# A walk across one face of an XRE-family regulator

Let's begin with a tryptophan. It sits on a helix of the target, and a ring that large and greasy is an obvious place for a binder to lean. Around it lie a valine, a leucine and a phenylalanine, so this part of the surface is largely nonpolar. Further out the character changes: there are aspartates and a lysine, then a loop where glycines sit beside another phenylalanine.

The target is a transcriptional regulator of the XRE family from Alphaproteobacteria, possibly a single domain of the full protein. Regulators of this family typically bind DNA through a helix-turn-helix.

Target sequence: MTKTPAAKDPTRNVWLQLGFPDAEEHFLKAELVLRLDKAINSLGLTQRAAARRIGATQPELSKILGGKFSEVSLERLMRFLTALGCHIEIKIGAGQENKAGDVTIKDVRRTAA

The binder is a 63-residue miniprotein with two strands and a helix that matter here.

Starting binder sequence: SDEEIFRATLPFKDEDGNVLFTLTIETTPDGKIVKVKLEPNPNAKATPEQKRAARRIVNSLLQ

Backbone model:
């Protein structure tokens, strides 16, 4: 059995498994970047055209899609997605006593996939 | 003599829990990642999109 040190969930968040600071935020950014990549390809856009549409430079977009997204805010990544026509819905469940909540990214369940 | 390398192996899974790749990570004693290796699972076929996602994660781990 192979384990990483002090990981909370060894199969979901590699940054958490490795003990990175802000690992949960980094994981959320990775989830949004994945969907950014999907949206660009679904629309048939080049990186240059996508960058223009989201208001970024092509080099910046290339870095983000290539894995260098730690400096980009979650808010900005969401703006990129909406600029490409993605819809983002935020659902907030009731708070729970004595338990920290979490944030997850889930695709809207449609029959289009 | 003073070059300790820690090695860990982690599965990279799809949304259904199928293992697509196995990540091998080597770190120094102070936790710096010095090598990441991505090996496909022969019993699974990753899509081009899943391959890009896996490479993106490898790149994010390597400075």
């Amino acid at each position: 059995m192979t384990k990483t040190p002090a990981a909370k969930d060894p199969t979901r968040n590699v940054w958490l498994q490795l003990g990175f600071p802000d690992a949960e935020e980094h994981f959320l950014k990775a989830e949004l970047v994945l969907r950014l990549d999907k949206a660009i390809n679904s629309l048939g856009l080049t990186q240059r055209a996508a960058a223009r549409r989201i208001g970024a430079t092509q080099p910046e977009l290339s870095k983000i899609l290539g894995g260098k997204f730690s400096e980009v805010s979650l808010e900005r990544l969401m703006r990129f997605l909406t600029a490409l026509g993605c819809h983002i819905e935020i659902k907030i469940g009731a708070g729970q006593e004595n338990k920290a909540g979490d944030v997850t990214i889930k695709d809207v369940r449609r029959t289009a996939a | 003599s003073d070059e300790e390398i820690f090695r860990a192996t982690l599965p990279f899974k799809d949304e259904d829990g199928n293992v697509l790749f196995t990540l091998t990570i080597e770190t120094t004693p102070d936790g710096k990642i010095v090598k990441v290796k991505l090996e496909p699972n022969p019993n699974a076929k990753a899509t081009p999109e899943q391959k890009r996602a896996a490479r993106r994660i490898v790149n994010s781990l390597l400075q």

The structures and the effects described here were all computed by prediction models, not measured, and real binding may differ.

In the starting model, the tryptophan, Trp15 of the target, met Ile57 and Ser60 of the binder's helix. Binder Leu10 and Leu61 covered target Val14, binder Ile25 lay on target Leu18, and binder Ile33 and Leu61 reached target Phe20. At the charged edge, binder Arg52 paired with target Asp37 and binder Glu49 with target Lys38. Binder Arg56 lay across Val33, Leu65, Gly67 and Phe69 of the target. One oddity was binder Glu15, which sat close to target Asp107, an acid beside an acid.

Each mutant below was compared with the parent sequence, meaning the best design up to that point.

## 1. Ala53Arg

The first edit was Ala53Arg, on the binder's helix. This mutant was a poorer predicted binder than the parent sequence, so alanine stayed. Ala53 had made only slight contact with target Leu34. For the arginine, the model gave no pose reliable enough to read, so its contacts can't explain the result. One plausible reason is size: a long, charged side chain had to fit where a very small one had been, next to a nonpolar leucine.

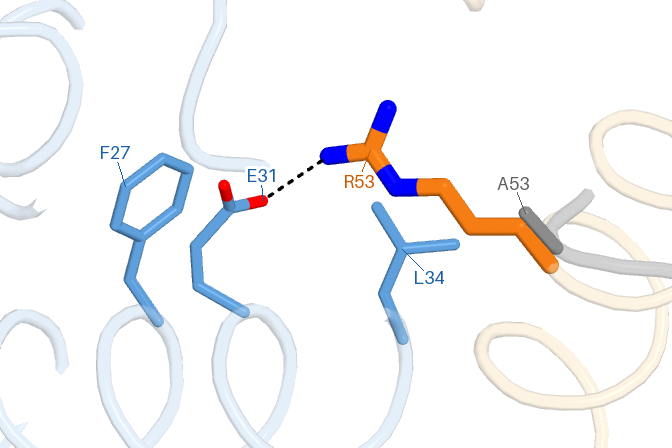
Close-up of Ala53Arg, with the old side chain in gray, the new one in orange and target residues Phe27, Glu31 and Leu34 in blue. The close-ups each come from a single predicted structure, whose polar contacts are dashed; the text counts only contacts that most of the models share.

## 2. Ala8His

Next came Ala8His, on the binder's first strand. The edit was predicted to boost binding, and it was carried forward into the parent sequence. Ala8 had no lasting contact with the target, whereas His8 lay against target Leu18. The larger, aromatic side chain probably helped by covering nonpolar surface that alanine was too small to reach. There was also a change at a distance, since binder Glu15 was no longer modelled close to target Asp107. Easing that repulsion may have contributed, and the model doesn't separate the two effects.

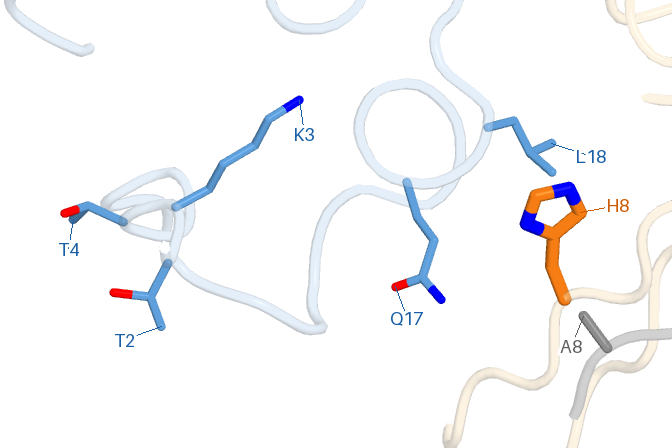
Close-up of Ala8His near target residues Thr2, Lys3, Thr4, Gln17 and Leu18.

## 3. Leu10Tyr

With His8 in place, the next mutant carried Leu10Tyr, on the same strand. It scored level with the parent sequence in predicted binding, and the leucine was kept. Leu10 had rested on Val14 and Gln17 of the target. Tyr10 held on to Val14, gave up Gln17, and picked up Arg12, including a hydrogen bond to that residue's backbone. Elsewhere, binder Ser60 gained a hydrogen bond to target Trp15 and binder Leu61 gained contact with Phe20, while binder Ile57 lost its contact with Trp15. The likeliest reading is a trade in which gains and losses roughly cancelled.

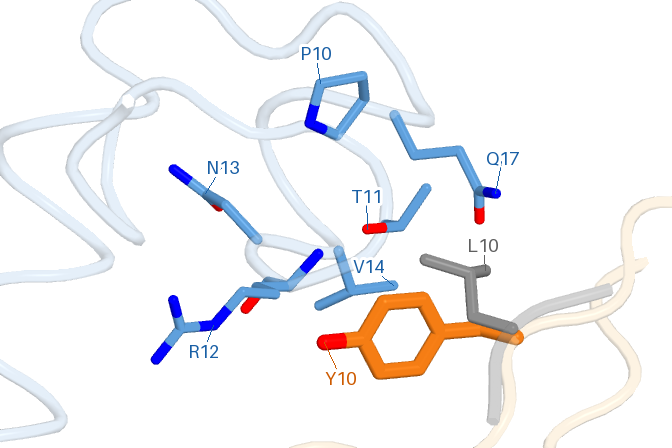
Close-up of Leu10Tyr near target residues Pro10, Thr11, Arg12, Asn13, Val14 and Gln17.

## 4. Arg56Gln

This edit was Arg56Gln, in the middle of the binder's helix. It was predicted to diminish binding by a large margin, and arginine remained. Arg56 had covered Val33, Leu65, Gly67 and Phe69 of the target, and its side chain had also hydrogen-bonded to the backbone of Leu65. No trustworthy pose came back for the glutamine, so we can't say which of those contacts survived. Glutamine is polar but shorter and uncharged, and it probably couldn't do both of arginine's jobs.

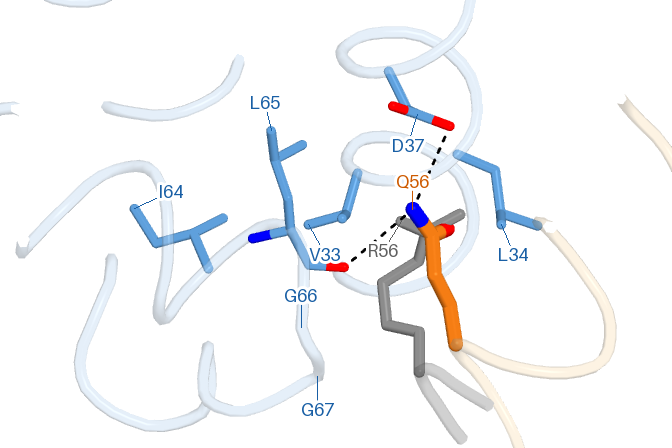
Close-up of Arg56Gln near target residues Val33, Leu34, Asp37, Ile64, Leu65, Gly66 and Gly67.

## 5. Ala53Val

Position 53 came up again, this time as Ala53Val. The mutant scored below the parent sequence in predicted binding, and alanine stayed once more. Val53 touched target Leu34 only lightly, just as alanine had. Meanwhile binder Gln63 gained two hydrogen bonds, one to the backbone of target Gly67 and one to Ser70. On contacts alone this should have looked no worse, so they don't explain the drop. What valine shares with the arginine tried earlier is that it is bigger than alanine, which hints that the spot has little room to spare.

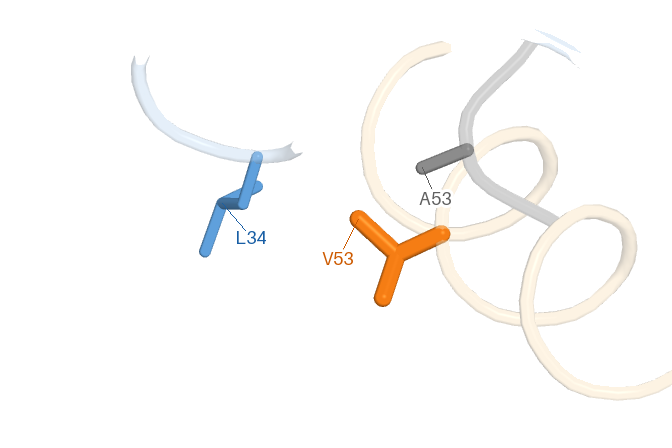
Close-up of Ala53Val near target residue Leu34.

## 6. Leu10Lys

Leu10Lys put a charged residue where tyrosine had been tried. It was a poorer predicted binder, and leucine was retained. The parent's Leu10 lay on Val14 and Gln17 of the target; Lys10 made only faint contact with Thr11 and Gln17, and Val14 was lost. The tyrosine had kept Val14 and held its rank. A positive charge is probably a poor substitute for a greasy side chain beside a valine.

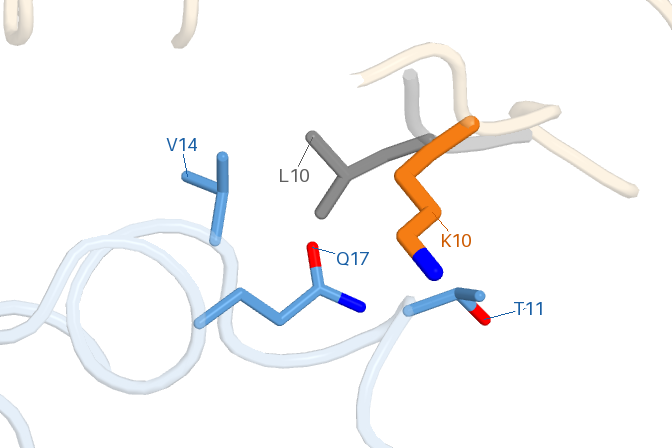
Close-up of Leu10Lys near target residues Thr11, Val14 and Gln17.

## 7. Ile33Arg

Here the edit was Ile33Arg, in a loop of the binder. Predicted binding fell far below that of the parent sequence, and isoleucine was kept. Ile33 had lain against target Phe20, one nonpolar side chain on another. The mutant's pose was too uncertain to show where the arginine went. The simplest inference is that a charged side chain couldn't replace the nonpolar contact with the phenylalanine.

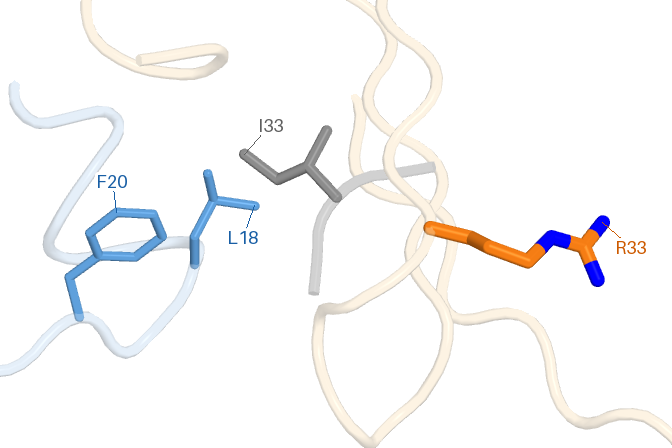
Close-up of Ile33Arg, with the mutant laid onto the earlier design's pose, near target residues Leu18 and Phe20.

## 8. Arg56Lys

Arg56Lys was the gentler swap at position 56, since it kept the positive charge. Even so, it was predicted to diminish binding greatly, and the arginine stayed. The contacts at stake were the same: the cover over Val33, Leu65, Gly67 and Phe69 of the target, and the hydrogen bond to Leu65's backbone. Again no dependable pose emerged. Because lysine carries the same charge, charge alone is probably not what makes arginine valuable here.

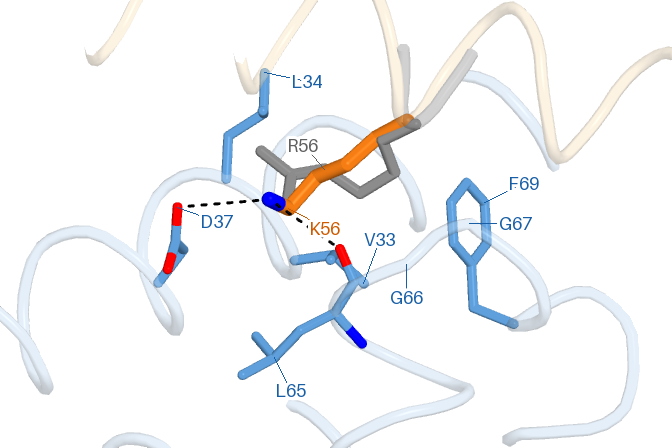
Close-up of Arg56Lys near target residues Val33, Leu34, Asp37, Leu65, Gly66, Gly67 and Phe69.

## 9. Thr27Gln

Moving to the binder's second strand, the edit was Thr27Gln. This mutant was a better predicted binder, and Gln27 joined His8 in the parent sequence. Thr27 had only grazed target Leu18. Gln27 lay against that leucine and its side chain hydrogen-bonded to the leucine's backbone. A longer polar side chain probably gave the binder both the reach and the hydrogen bond that threonine lacked.

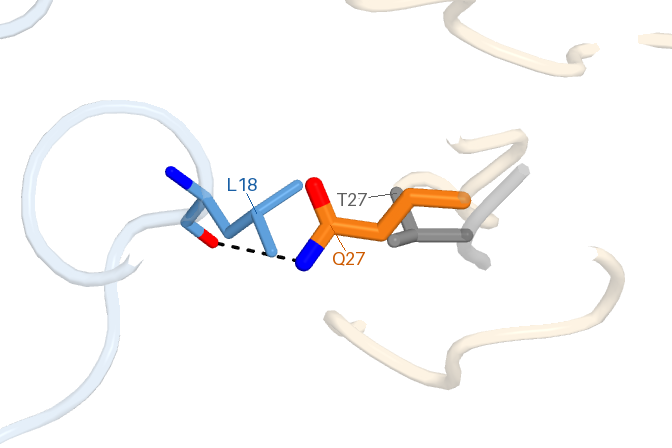
Close-up of Thr27Gln near target residue Leu18.

## 10. Ser60Ala

Ser60Ala, near the end of the binder's helix, removed a single hydroxyl group. The edit was predicted to boost binding, and it was carried forward alongside His8 and Gln27. The direct contacts didn't change: serine and alanine both sat on Gly67 and Phe69 of the target. Further away, binder Leu10 reached Leu18, and binder Lys13 formed a salt bridge with Asp9 and a hydrogen bond to Thr11, while Gln27 no longer lay against Leu18. A nonpolar alanine may simply suit Phe69 better than a serine whose hydroxyl had no target partner in the parent, though the distant gains could matter as much.

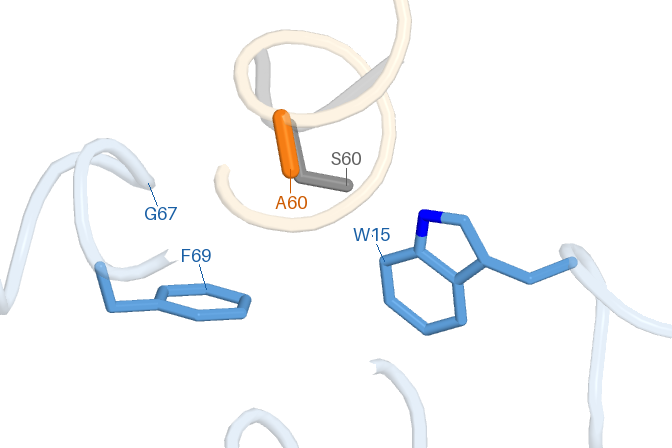
Close-up of Ser60Ala near target residues Trp15, Gly67 and Phe69.

## 11. Arg56Val

Arg56Val tested a nonpolar residue at position 56. The mutant scored below the parent sequence in predicted binding, though the drop was smaller than with glutamine or lysine, and arginine was kept. This time there was a pose to read. Val56 touched Leu34 of the target and lost Val33, Leu65, Gly67 and Phe69, along with the hydrogen bond to Leu65's backbone. Binder Arg52 and Ala53 gained contacts with Asp37 and Leu34, and Lys13 lost its hydrogen bond to Thr11. Valine is short and nonpolar, so it probably could not span the same surface, and its side chain cannot hydrogen-bond at all.

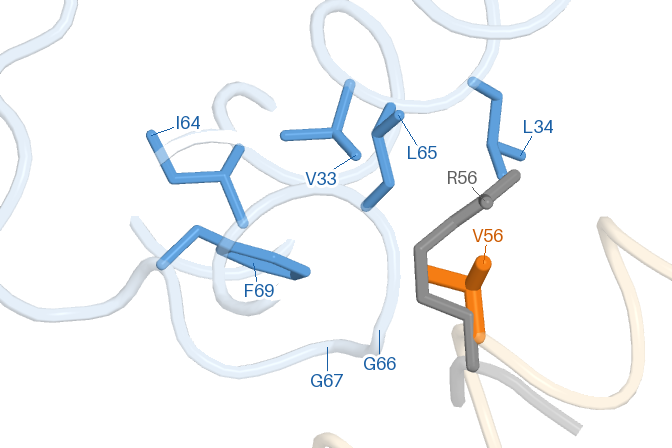
Close-up of Arg56Val near target residues Val33, Leu34, Ile64, Leu65, Gly66, Gly67 and Phe69.

## 12. Ile25Val

Ile25Val trimmed a nonpolar side chain on the binder's second strand. Predicted binding was essentially unchanged, and the isoleucine stayed. Both residues lay on target Leu18, and no other contact shifted. Valine is slightly smaller but just as greasy, which is probably why the model barely distinguished the two.

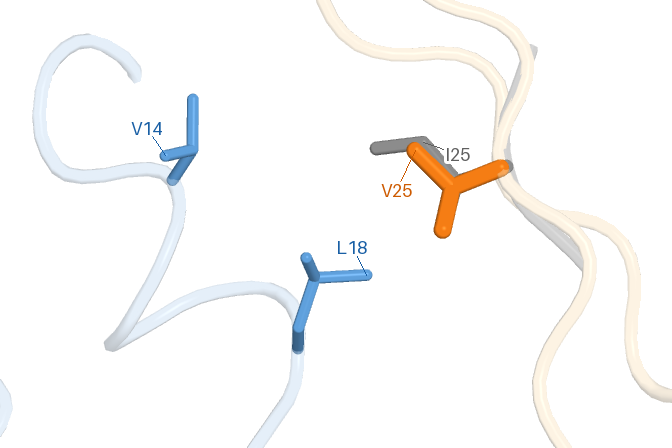
Close-up of Ile25Val near target residues Val14 and Leu18.

## 13. Ile33Arg, on the newer parent

Ile33Arg returned, now in a parent sequence that also held Gln27 and Ala60. It was again a far poorer predicted binder, and isoleucine remained. Here Arg33 made no lasting contact with the target, so the hold on Phe20 was gone. Binder Leu10 moved from Leu18 to Val14, and Lys13 lost both Asp9 and Thr11. Binder Arg56 did gain a salt bridge with Asp37, evidently without making up the loss. As before, the likely problem is a charged residue where a nonpolar one had met an aromatic ring.

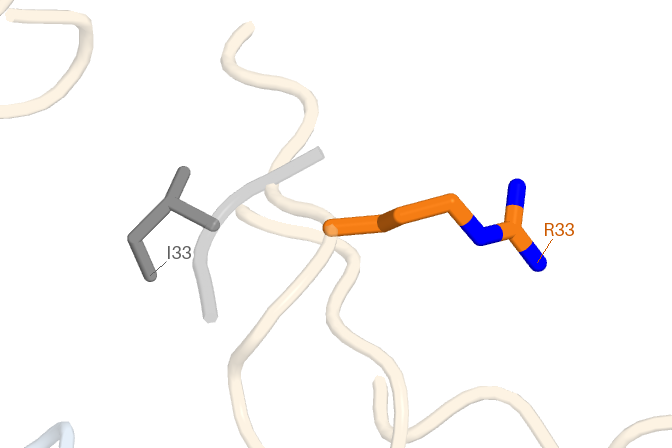
Close-up of Ile33Arg, with the old binder laid onto the new pose and no target residue close enough to be drawn.

## 14. Ile33Glu

Ile33Glu reversed the charge at the same position. The edit was predicted to diminish binding severely, and isoleucine was kept. Glu33, like Arg33, had no steady target contact, and Phe20 was left uncovered by this residue. The wider changes were similar too: Lys13 lost Asp9 and Thr11, Leu10 left Leu18 for Thr11 and Val14, and Arg56 paired with Asp37. Since both signs of charge did badly, the missing nonpolar contact is a likelier cause than attraction or repulsion.

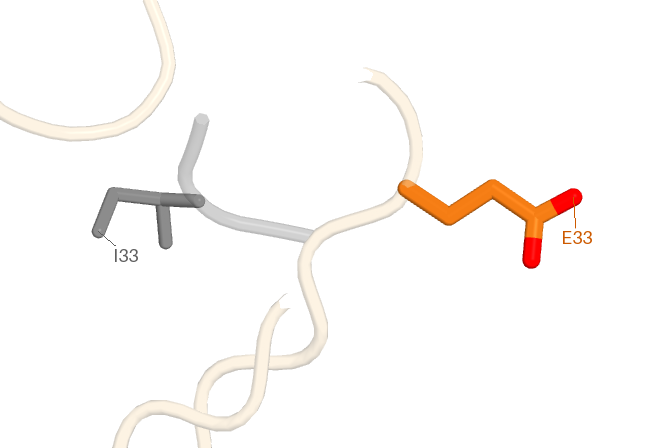
Close-up of Ile33Glu, with the old binder laid onto the new pose and no target residue close enough to be drawn.

## 15. Lys13Asn

Lys13Asn changed a residue on the binder's first strand. The mutant was a poorer predicted binder than the parent sequence, so the lysine stayed. Lys13 had made a salt bridge with target Asp9 and a hydrogen bond to Thr11. Asn13 kept neither. Leu10 exchanged Leu18 for Thr11 and Val14, and Gln27 settled against Leu18 again, but these gains didn't rescue the rank. Asparagine is shorter and uncharged, so it cannot form a salt bridge with an aspartate, and that is the probable cost.

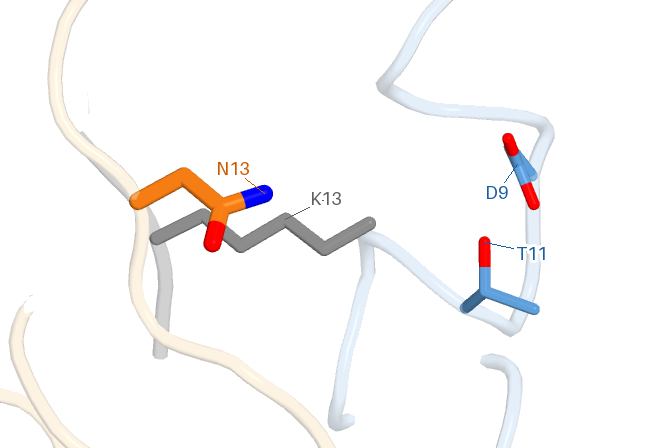
Close-up of Lys13Asn near target residues Asp9 and Thr11.

## 16. Ile25Trp

Ile25Trp took position 25 the other way, towards bulk. It scored far below the parent sequence in predicted binding, and isoleucine was retained. Trp25 still lay on target Leu18, but its neighbors paid: His8 and Leu10 both lost that same leucine, and Lys13 lost its salt bridge with Asp9. Leu10 gained Val14 in return. The large ring probably crowded out side chains that had been sharing Leu18.

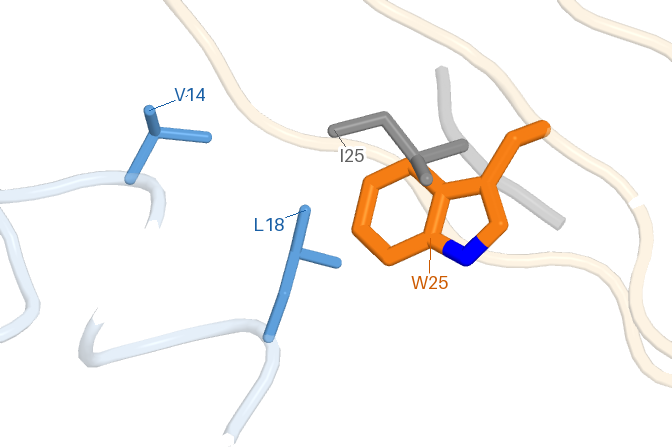
Close-up of Ile25Trp near target residues Val14 and Leu18.

## The design that remained

The overall best was the parent sequence as it stood after Ser60Ala: Ala8His/Thr27Gln/Ser60Ala. It was a far better predicted binder than the starting design.

Final binder sequence: SDEEIFRHTLPFKDEDGNVLFTLTIEQTPDGKIVKVKLEPNPNAKATPEQKRAARRIVNALLQ

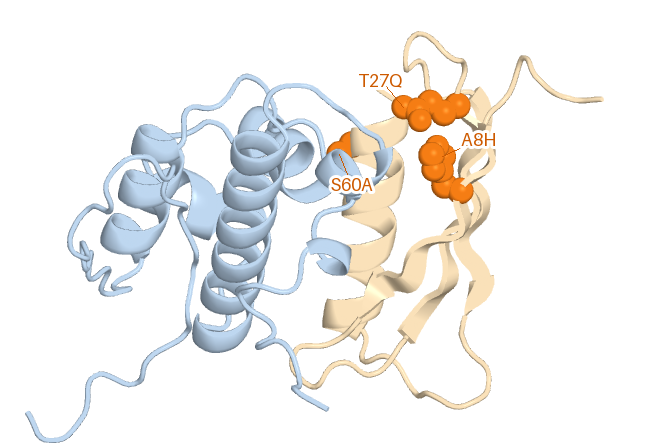
The whole final complex, with the target in pale blue, the binder in pale orange and the side chains that differ from the start as orange spheres.

## What this target wants from a binder

The predictions favor a nonpolar patch with a few well-placed polar contacts around it. Target Leu18 is the meeting point. At position 25 a medium-sized greasy residue is enough, isoleucine or valine, while tryptophan costs its neighbors their places. Histidine at 8 and glutamine at 27 add to the cover of Leu18, and glutamine also bonds to its backbone. Position 10 accepted leucine or tyrosine but not lysine.

Target Phe20 wants a nonpolar partner at 33; either charge there was heavily penalized. Position 56 wants arginine itself, since glutamine, lysine and valine all fell short. Lysine at 13 suits Asp9, and asparagine did not replace it. At 60, small and nonpolar was preferred to serine, though shifts elsewhere may share the credit. At 53, alanine outranked both larger residues, for reasons the contacts leave open.

Other contacts were never tested by an edit: Ile57 and Leu61 on the nonpolar patch, Asn59 at Gly66, and the salt bridges from Glu49 to Lys38 and from Arg52 to Asp37. Keeping them is sensible but unproven. Glu15 still sits near Asp107 in the final model, and like charges there are something to avoid in principle, though no edit tried to remove them.